Nanobody substitutions against hemerythrin

Target, hemerythrin from Burkholderiales (possibly one domain of it): MPNRAAWEPDHQVGHTTIDTQHQGLLDQCNVLADLCAADDGAHWHPSFDAAFERLKALAREHFETEATLLAGDAQRLEDHRSECEEFDYLVGEIVTADNFSRLELQRFLTLWCVGHVAGSAPGWRAWLASGNAPA

Starting nanobody, numbered sequentially along the chain: QVQLQESGGGLVQAGGSLRLSCAASGIIFRKATVAWYRQTPGKQRERIAIIMRRGPASYVDSVKGRFTISRDDAKNTMYLQMNSLIPEDTAVYYCNLQPHRDGRRVEFWGRGTQVTVSS

The two are predicted to dock like this:
């Protein structure tokens, strides 16, 4: 069974770009989930792979946005870069495994993305409360 | 110098339980991705459980519901609780640590611990 992501109220941080990008990541995880649930062997290669490339592009854009916002805080920027490297590493390990499964990739992507959205939200809310970001 | 040391392996009867530990030294454990792999003779290592930096854990289907990965960052130790063991779980179990630092793709492996499940 694929993993699905639900947007929860405490995922929202109150920054328009971050909230939009976080919602877009979770929505794209659910696109991949739909493609796994409809997997009849005929459509999973082209549609899934294109949707996966879109997820990677959304993640890259989002990571760049977060890095830009963190540019003045070297420690937080280093932690952020390490988290992004985890994403790239784990995706690479899954897609090159001898027993590669698009379902396992989809499950990982959803877990990682929900973990990122939910786990980063308190820090972003605190950052906004300190007056560091435009609304 | 990074060192990983597994412990807790051994012989156990089918249906039994074991808890594996992996102690890390020489590295900041709390910012790493940690995983358990296993390998039977003649096959490639299989990642069976992973715990991500932010805490989510993922499992391959063959162990899901029976195995639990966890970590204690204060002690630089990760664990694999293995319940309802079956003979097919017999393997050498390895801990793996990925620090994800400085743009380098470096990983560290333990020496492995044998788990043998008898019927």
């Amino acid at each position: 069974m694929p993993n699905r992501a639900a947007w929860e109220p405490d995922h929202q941080v109150g920054h328009t770009t971050i909230d939009t990008q976080h919602q877009g990541l979770l929505d794209q995880c659910n696109v991949l989930a739909d493609l796994c649930a409809a997997d009849d062997g005929a459509h999973w290669h082209p549609s899934f792979d294109a949707a996966f490339e879109r997820l990677k592009a959304l993640a890259r854009e989002h990571f760049e946005t977060e890095a830009t916002l963190l540019a003045g805080d070297a420690q937080r920027l280093e932690d952020h870069r390490s988290e992004c490297e985890e994403f790239d590493y784990l995706v690479g390990e899954i897609v090159t495994a001898d027993n590669f499964s698009r379902l396992e990739l989809q499950r990982f992507l959803t877990l990682w993305c929900v973990g990122h959205v939910a786990g980063s939200a308190p820090g972003w809310r605190a950052w906004l409360a300190s007056g560091n970001a435009p609304a | 110098q990074v060192q990983l040391q597994e412990s807790g392996g051994g012989l156990v009867q089918a249906g039994g339980s074991l808890r594996l530990s992996c102690a890390a030294s020489g590295i900041i454990f709390r910012k790493a991705t940690v995983a358990w792999y296993r390998q039977t003779p003649g096959k490639q290592r299989e990642r069976i459980a992973i715990i991500m930096r932010r805490g989510p854990a993922s499992y391959v289907d063959s162990v899901k519901g029976r195995f639990t990965i966890s970590r204690d960052d204060a002690k630089n130790t990760m664990y694999l609780q293995m319940n309802s063991l079956i003979p097919e779980d017999t393997a050498v179990y390895y801990c793996n640590l990925q620090p994800h630092r400085d743009g380098r793709r470096v990983e560290f492996w333990g020496r492995g611990t044998q788990v043998t499940v008898s019927s």

All structures and binding outcomes here come from computation, not measurement.

1. Binder Arg54, in CDR2, forms a salt bridge with target Glu83 and touches Gly119 and Ser120; binder Glu107, in CDR3, grazes Tyr89. Do p.Arg54Tyr and p.Glu107Arg make the binder stickier? Result: No, it is predicted to be far less sticky. No reliable pose emerges. Losing the salt bridge may matter, but the two effects cannot be separated.

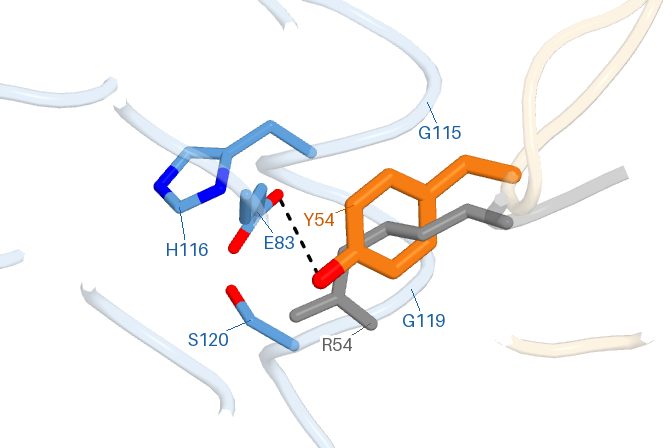
Binder p.Arg54Tyr beside target Glu83, Gly119 and Ser120, with the old side chain gray, the new one orange and target residues blue. Here and below, any dashes link polar atoms that lie close in one sampled model; the text follows the consensus of the predictions, so the two can differ.

2. Binder Ser58, in CDR2, brushes target Leu111; binder His100, in CDR3, lies against Ser82, Glu85, Glu86 and Tyr89. Is predicted binding lower or higher after p.Ser58Ala and p.His100Phe? Result: Higher, and this becomes the parent. The pose shifts, Ala58 meets target Phe100 and Phe108, and the binder's Phe100 keeps the histidine's contacts. Better nonpolar packing from either substitution could be responsible.

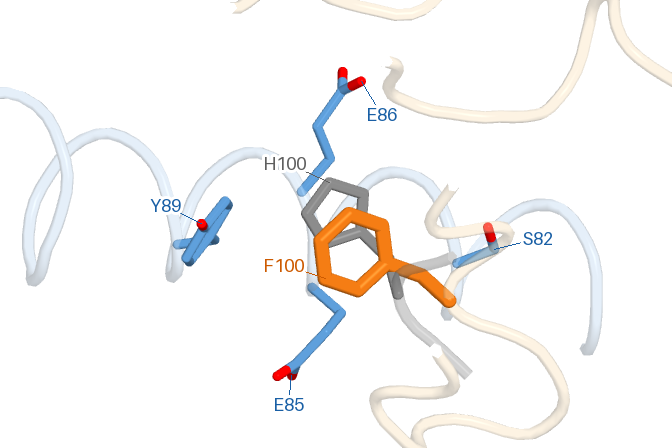
Binder p.His100Phe with target Ser82, Glu85, Glu86 and Tyr89.

3. Binder Arg54 pairs with target Glu83, while the backbone of binder Phe100 hydrogen-bonds to Ser82. Is the p.Arg54Tyr, p.Phe100Pro variant worse at binding than the parent? Result: Yes, it is predicted to be much worse. It cannot be placed with confidence. Tyrosine lacks the charge and proline restricts the backbone, so either could be at fault.

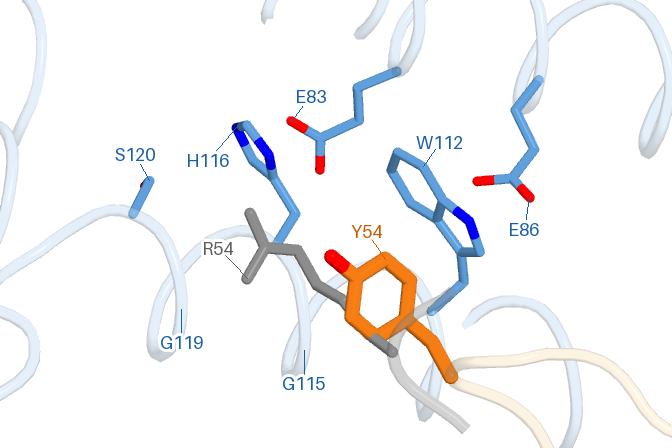
Binder p.Arg54Tyr near target Glu83, Gly115, His116 and Gly119.

4. Binder Arg53, in CDR2, forms a salt bridge with target Asp79 and contacts Ser82, Glu83 and Glu86; binder Phe100 also touches Ser82. Any binding penalty from p.Arg53Lys and p.Phe100His? Result: Yes, a large predicted penalty. The pose moves, Lys53 misses Asp79 and Glu83, and His100 leaves Ser82. Positive charge alone may not suffice at 53, though the histidine clouds that inference.

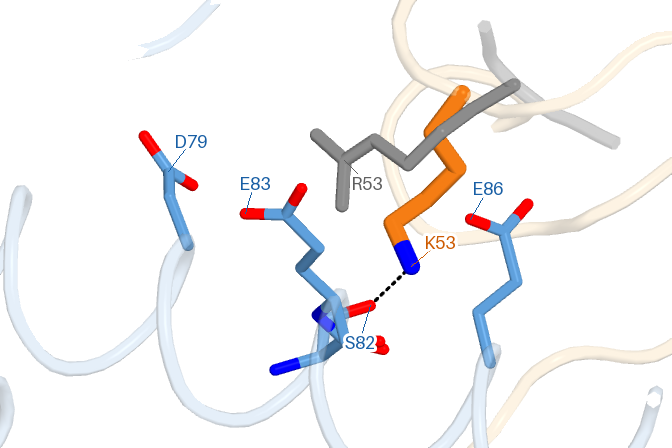
Binder p.Arg53Lys with target Asp79, Ser82, Glu83 and Glu86.

5. Binder Pro56, in CDR2, rests on target Phe108, Leu111 and Trp112. Does the p.Pro56Ala variant show enhanced affinity over the parent? Result: Yes, predicted affinity is enhanced, making it the new parent. Alanine keeps these neighbours, while binder Ile50 gains Phe108 and Arg54 hydrogen-bonds to the Gly119 backbone. Removing the rigid ring probably lets CDR2 settle against this hydrophobic patch.

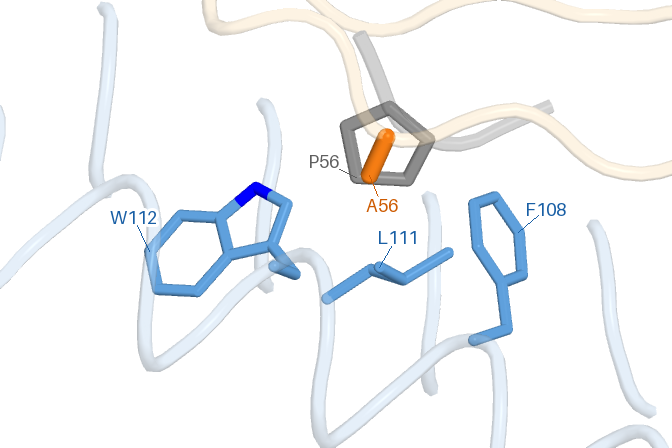
Binder p.Pro56Ala with target Phe108, Leu111 and Trp112.

6. Binder Met52, in CDR2, contacts target Glu86, Leu90, Phe108 and Trp112; binder Phe100 lies along Ser82, Glu85, Glu86 and Tyr89. Would dropping the p.Met52Arg, p.Phe100Leu variant mean missing a better binder? Result: No, predicted binding declines sharply. No dependable pose is found. A charge among mostly hydrophobic neighbours is a plausible cause, as is the lost aromatic ring.

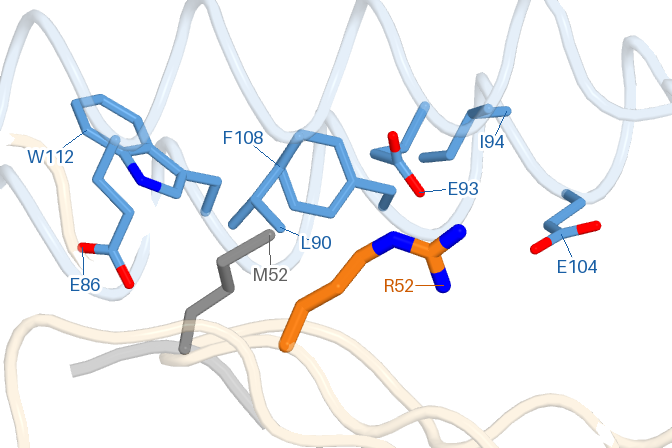
Binder p.Met52Arg near target Glu86, Leu90, Phe108 and Trp112.

7. Binder Arg53 and Arg54 form salt bridges with target Asp79 and Glu83, respectively. Do p.Arg53Asn and p.Arg54Ser make the binder stickier? Result: No, it is modelled as much less sticky. Its placement is uncertain, but short neutral side chains presumably complement this acidic helix poorly.

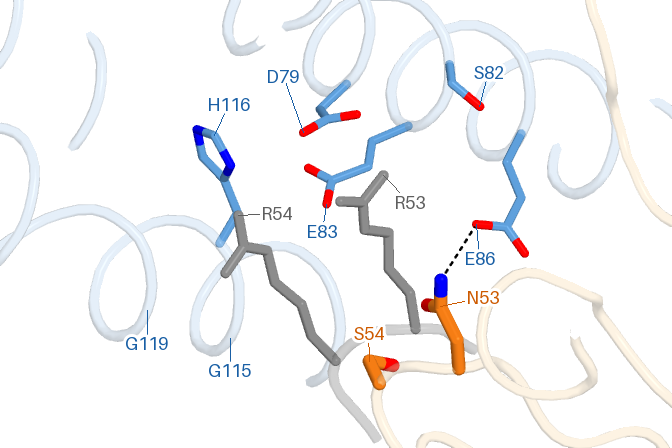
Binder p.Arg53Asn and p.Arg54Ser near target Asp79, Ser82, Glu83 and Glu86.

8. Binder Arg54 pairs with target Glu83 and hydrogen-bonds to the Gly119 backbone; binder Phe100 touches Ser82, Glu85, Glu86 and Tyr89. Is predicted binding lower or higher after p.Arg54Tyr and p.Phe100Met? Result: Far lower. Tyr54 hydrogen-bonds to Glu83 and reaches Trp112, Gly115 and His116, but the salt bridge and Gly119 bond disappear. Met100 retains only Glu85. Both losses may contribute.

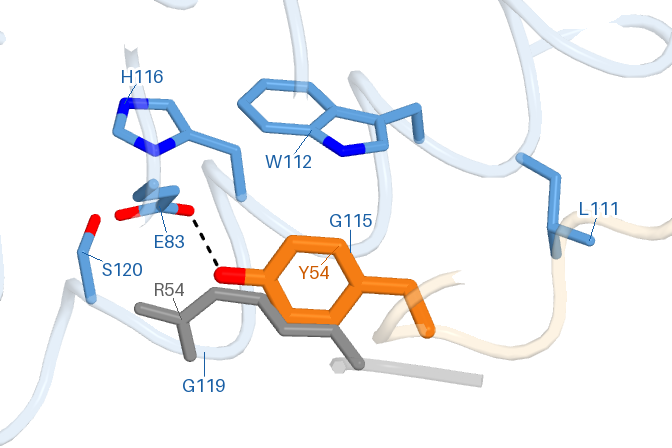
Binder p.Arg54Tyr with target Glu83, Trp112, Gly115 and His116.

9. Binder Thr33, in CDR1, hydrogen-bonds to target Glu86, and binder Gln98, in CDR3, to Tyr89. Is the p.Thr33Val, p.Gln98Val variant worse at binding than the parent? Result: No, it is predicted to be better and becomes the parent. Val33 nestles against Glu86 and Tyr89, Val98 only skims Tyr89, and binder framework Arg47 gains hydrogen bonds to target Asn99. These gains may outweigh the lost bonds, though neither valine can be credited alone.

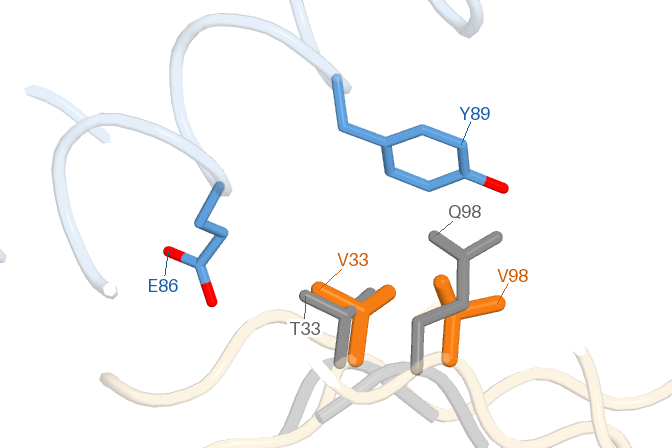
Binder p.Thr33Val and p.Gln98Val with target Glu86 and Tyr89.

10. Binder Ala56 sits against target Phe108, Leu111 and Trp112. Any binding penalty from p.Ala56Pro? Result: Yes, a heavy predicted penalty. Proline loses Trp112 here, and binder Arg47 gives up contacts with target Asn99 and Phe100. Together with step 5, this suggests that the ring constrains how CDR2 sits.

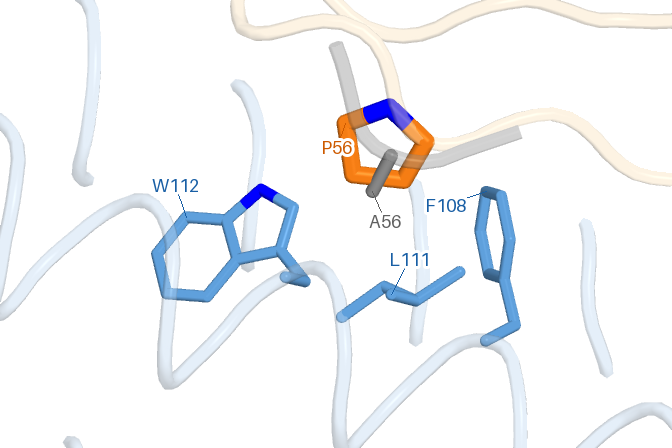
Binder p.Ala56Pro with target Phe108, Leu111 and Trp112.

11. Binder Arg53 engages target Asp79, Ser82, Glu83 and Glu86. Does the p.Arg53Ile variant show enhanced affinity over the parent? Result: No, predicted affinity is greatly diminished. Isoleucine keeps only Glu86, and binder Arg47 loses contacts too. This lone substitution shows that Arg53 matters, probably through its reach, charge and hydrogen bonding.

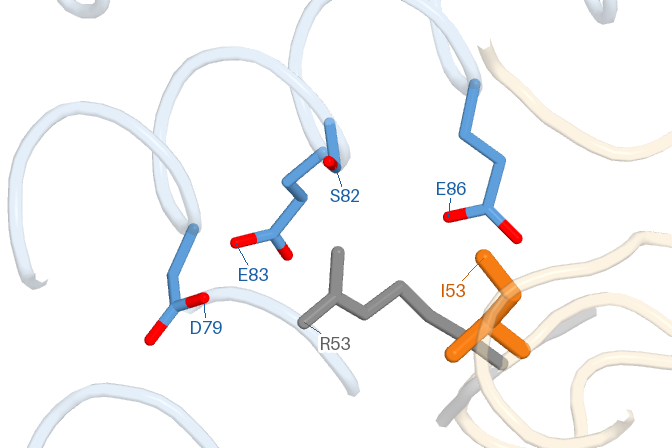
Binder p.Arg53Ile with target Asp79, Ser82, Glu83 and Glu86.

12. Binder Met52 touches target Glu86, Ile94, Phe108 and Trp112. Would dropping p.Met52Val mean missing a better binder? Result: No, it is predicted to bind about the same, and the parent stays. Valine trades Ile94 for Leu90 and keeps the rest, suggesting that this site accepts more than one nonpolar shape.

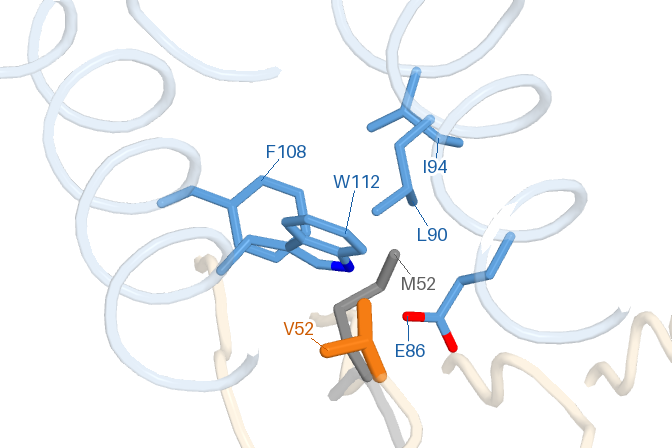
Binder p.Met52Val with target Glu86, Leu90, Ile94, Phe108 and Trp112.

13. Binder Arg54 links target Glu83 and Gly119; binder Asp102, in CDR3, grazes Glu85. Do p.Arg54Phe and p.Asp102Phe make the binder stickier? Result: No, it is expected to be far less sticky. Phe54 lies on Trp112, Gly115 and His116, while Phe102 merely brushes target Glu78. Aromatic packing seems a poor exchange for arginine's polar bonds, though position 102 may share the blame.

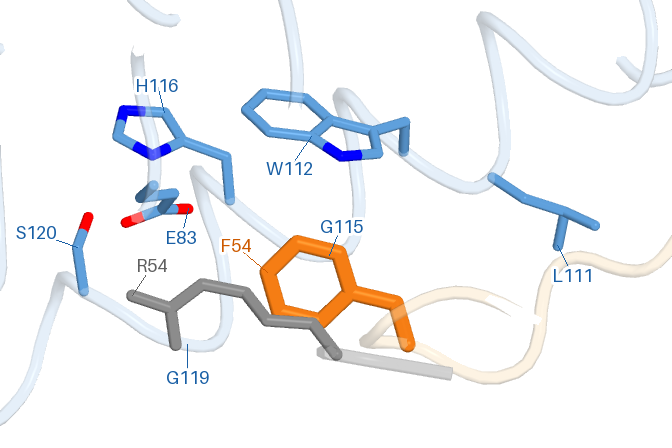
Binder p.Arg54Phe near target Glu83, Trp112, Gly115 and His116.

14. Binder Arg53 pairs with target Asp79, and the backbone of binder Tyr59, in CDR2, hydrogen-bonds to Glu104. Is predicted binding lower or higher after p.Arg53Lys and p.Tyr59Gln? Result: Much lower. Lysine again misses Asp79 and Glu83, Gln59 scarcely meets Glu104, and binder Arg47 lets go of Asn99. The echo of step 4 points to lysine without isolating it.

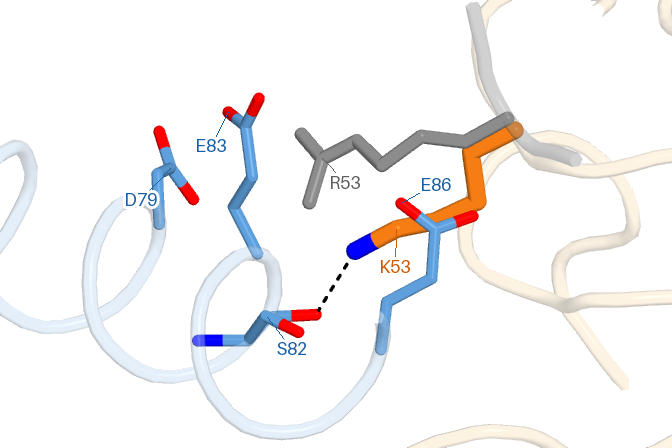
Binder p.Arg53Lys with target Asp79, Ser82, Glu83 and Glu86.

15. In CDR2, binder Ile50 and Ala58 both touch target Phe100 and Phe108, with Ile50 also reaching Ile94 and Ala58 reaching Glu104. Is the p.Ile50Val, p.Ala58Trp variant worse at binding than the parent? Result: Yes, it is predicted to be far worse. Val50 only grazes Ile94, Trp58 contacts Asp98 and both phenylalanines, and binder Arg47 moves from Asn99 to Asp98. Valine may underfill the site, or tryptophan may crowd it.

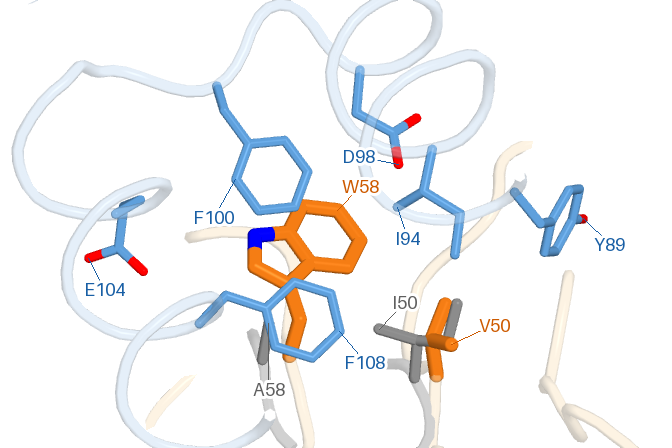
Binder p.Ile50Val and p.Ala58Trp near target Ile94, Asp98, Phe100 and Phe108.

The best design is the parent from step 9, predicted to bind far better than the start. It carries p.Thr33Val, p.Pro56Ala, p.Ser58Ala, p.Gln98Val and p.His100Phe.

Final sequence: QVQLQESGGGLVQAGGSLRLSCAASGIIFRKAVVAWYRQTPGKQRERIAIIMRRGAAAYVDSVKGRFTISRDDAKNTMYLQMNSLIPEDTAVYYCNLVPFRDGRRVEFWGRGTQVTVSS

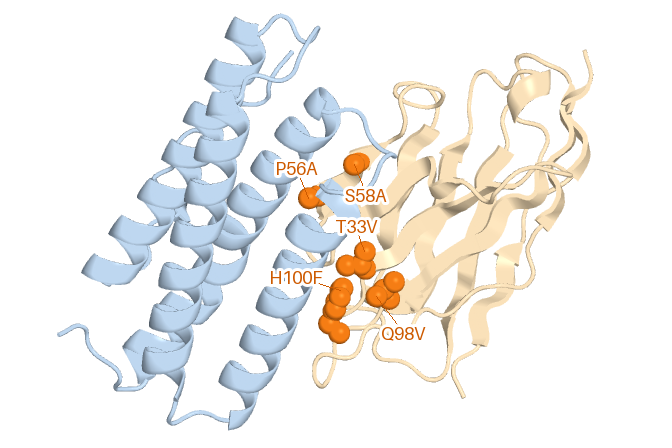
The final complex, with the target pale blue, the binder pale orange and side chains that differ from the start as orange spheres.

The predictions favor positive charge along the target's acidic helix: binder Arg53 and Arg54 at Asp79 and Glu83, supported by Arg30 and Lys31. Arg53 has the firmest evidence, since Arg54 is never replaced alone. Against target Ile94, Phe100, Phe108, Leu111 and Trp112, they favor modest nonpolar side chains: binder Ile50, methionine or valine at 52, and alanine at 56 and 58. Binder Val33 and Phe100 cover target Glu86 and Tyr89, while framework Arg47 holds the Asn99 loop.

The predictions argue most directly against proline at binder position 56 and isoleucine at 53. On evidence from paired substitutions, they also disfavor lysine or asparagine at 53, neutral residues at 54, arginine at 52, replacing the binder's Phe100, and shrinking 50 while enlarging 58.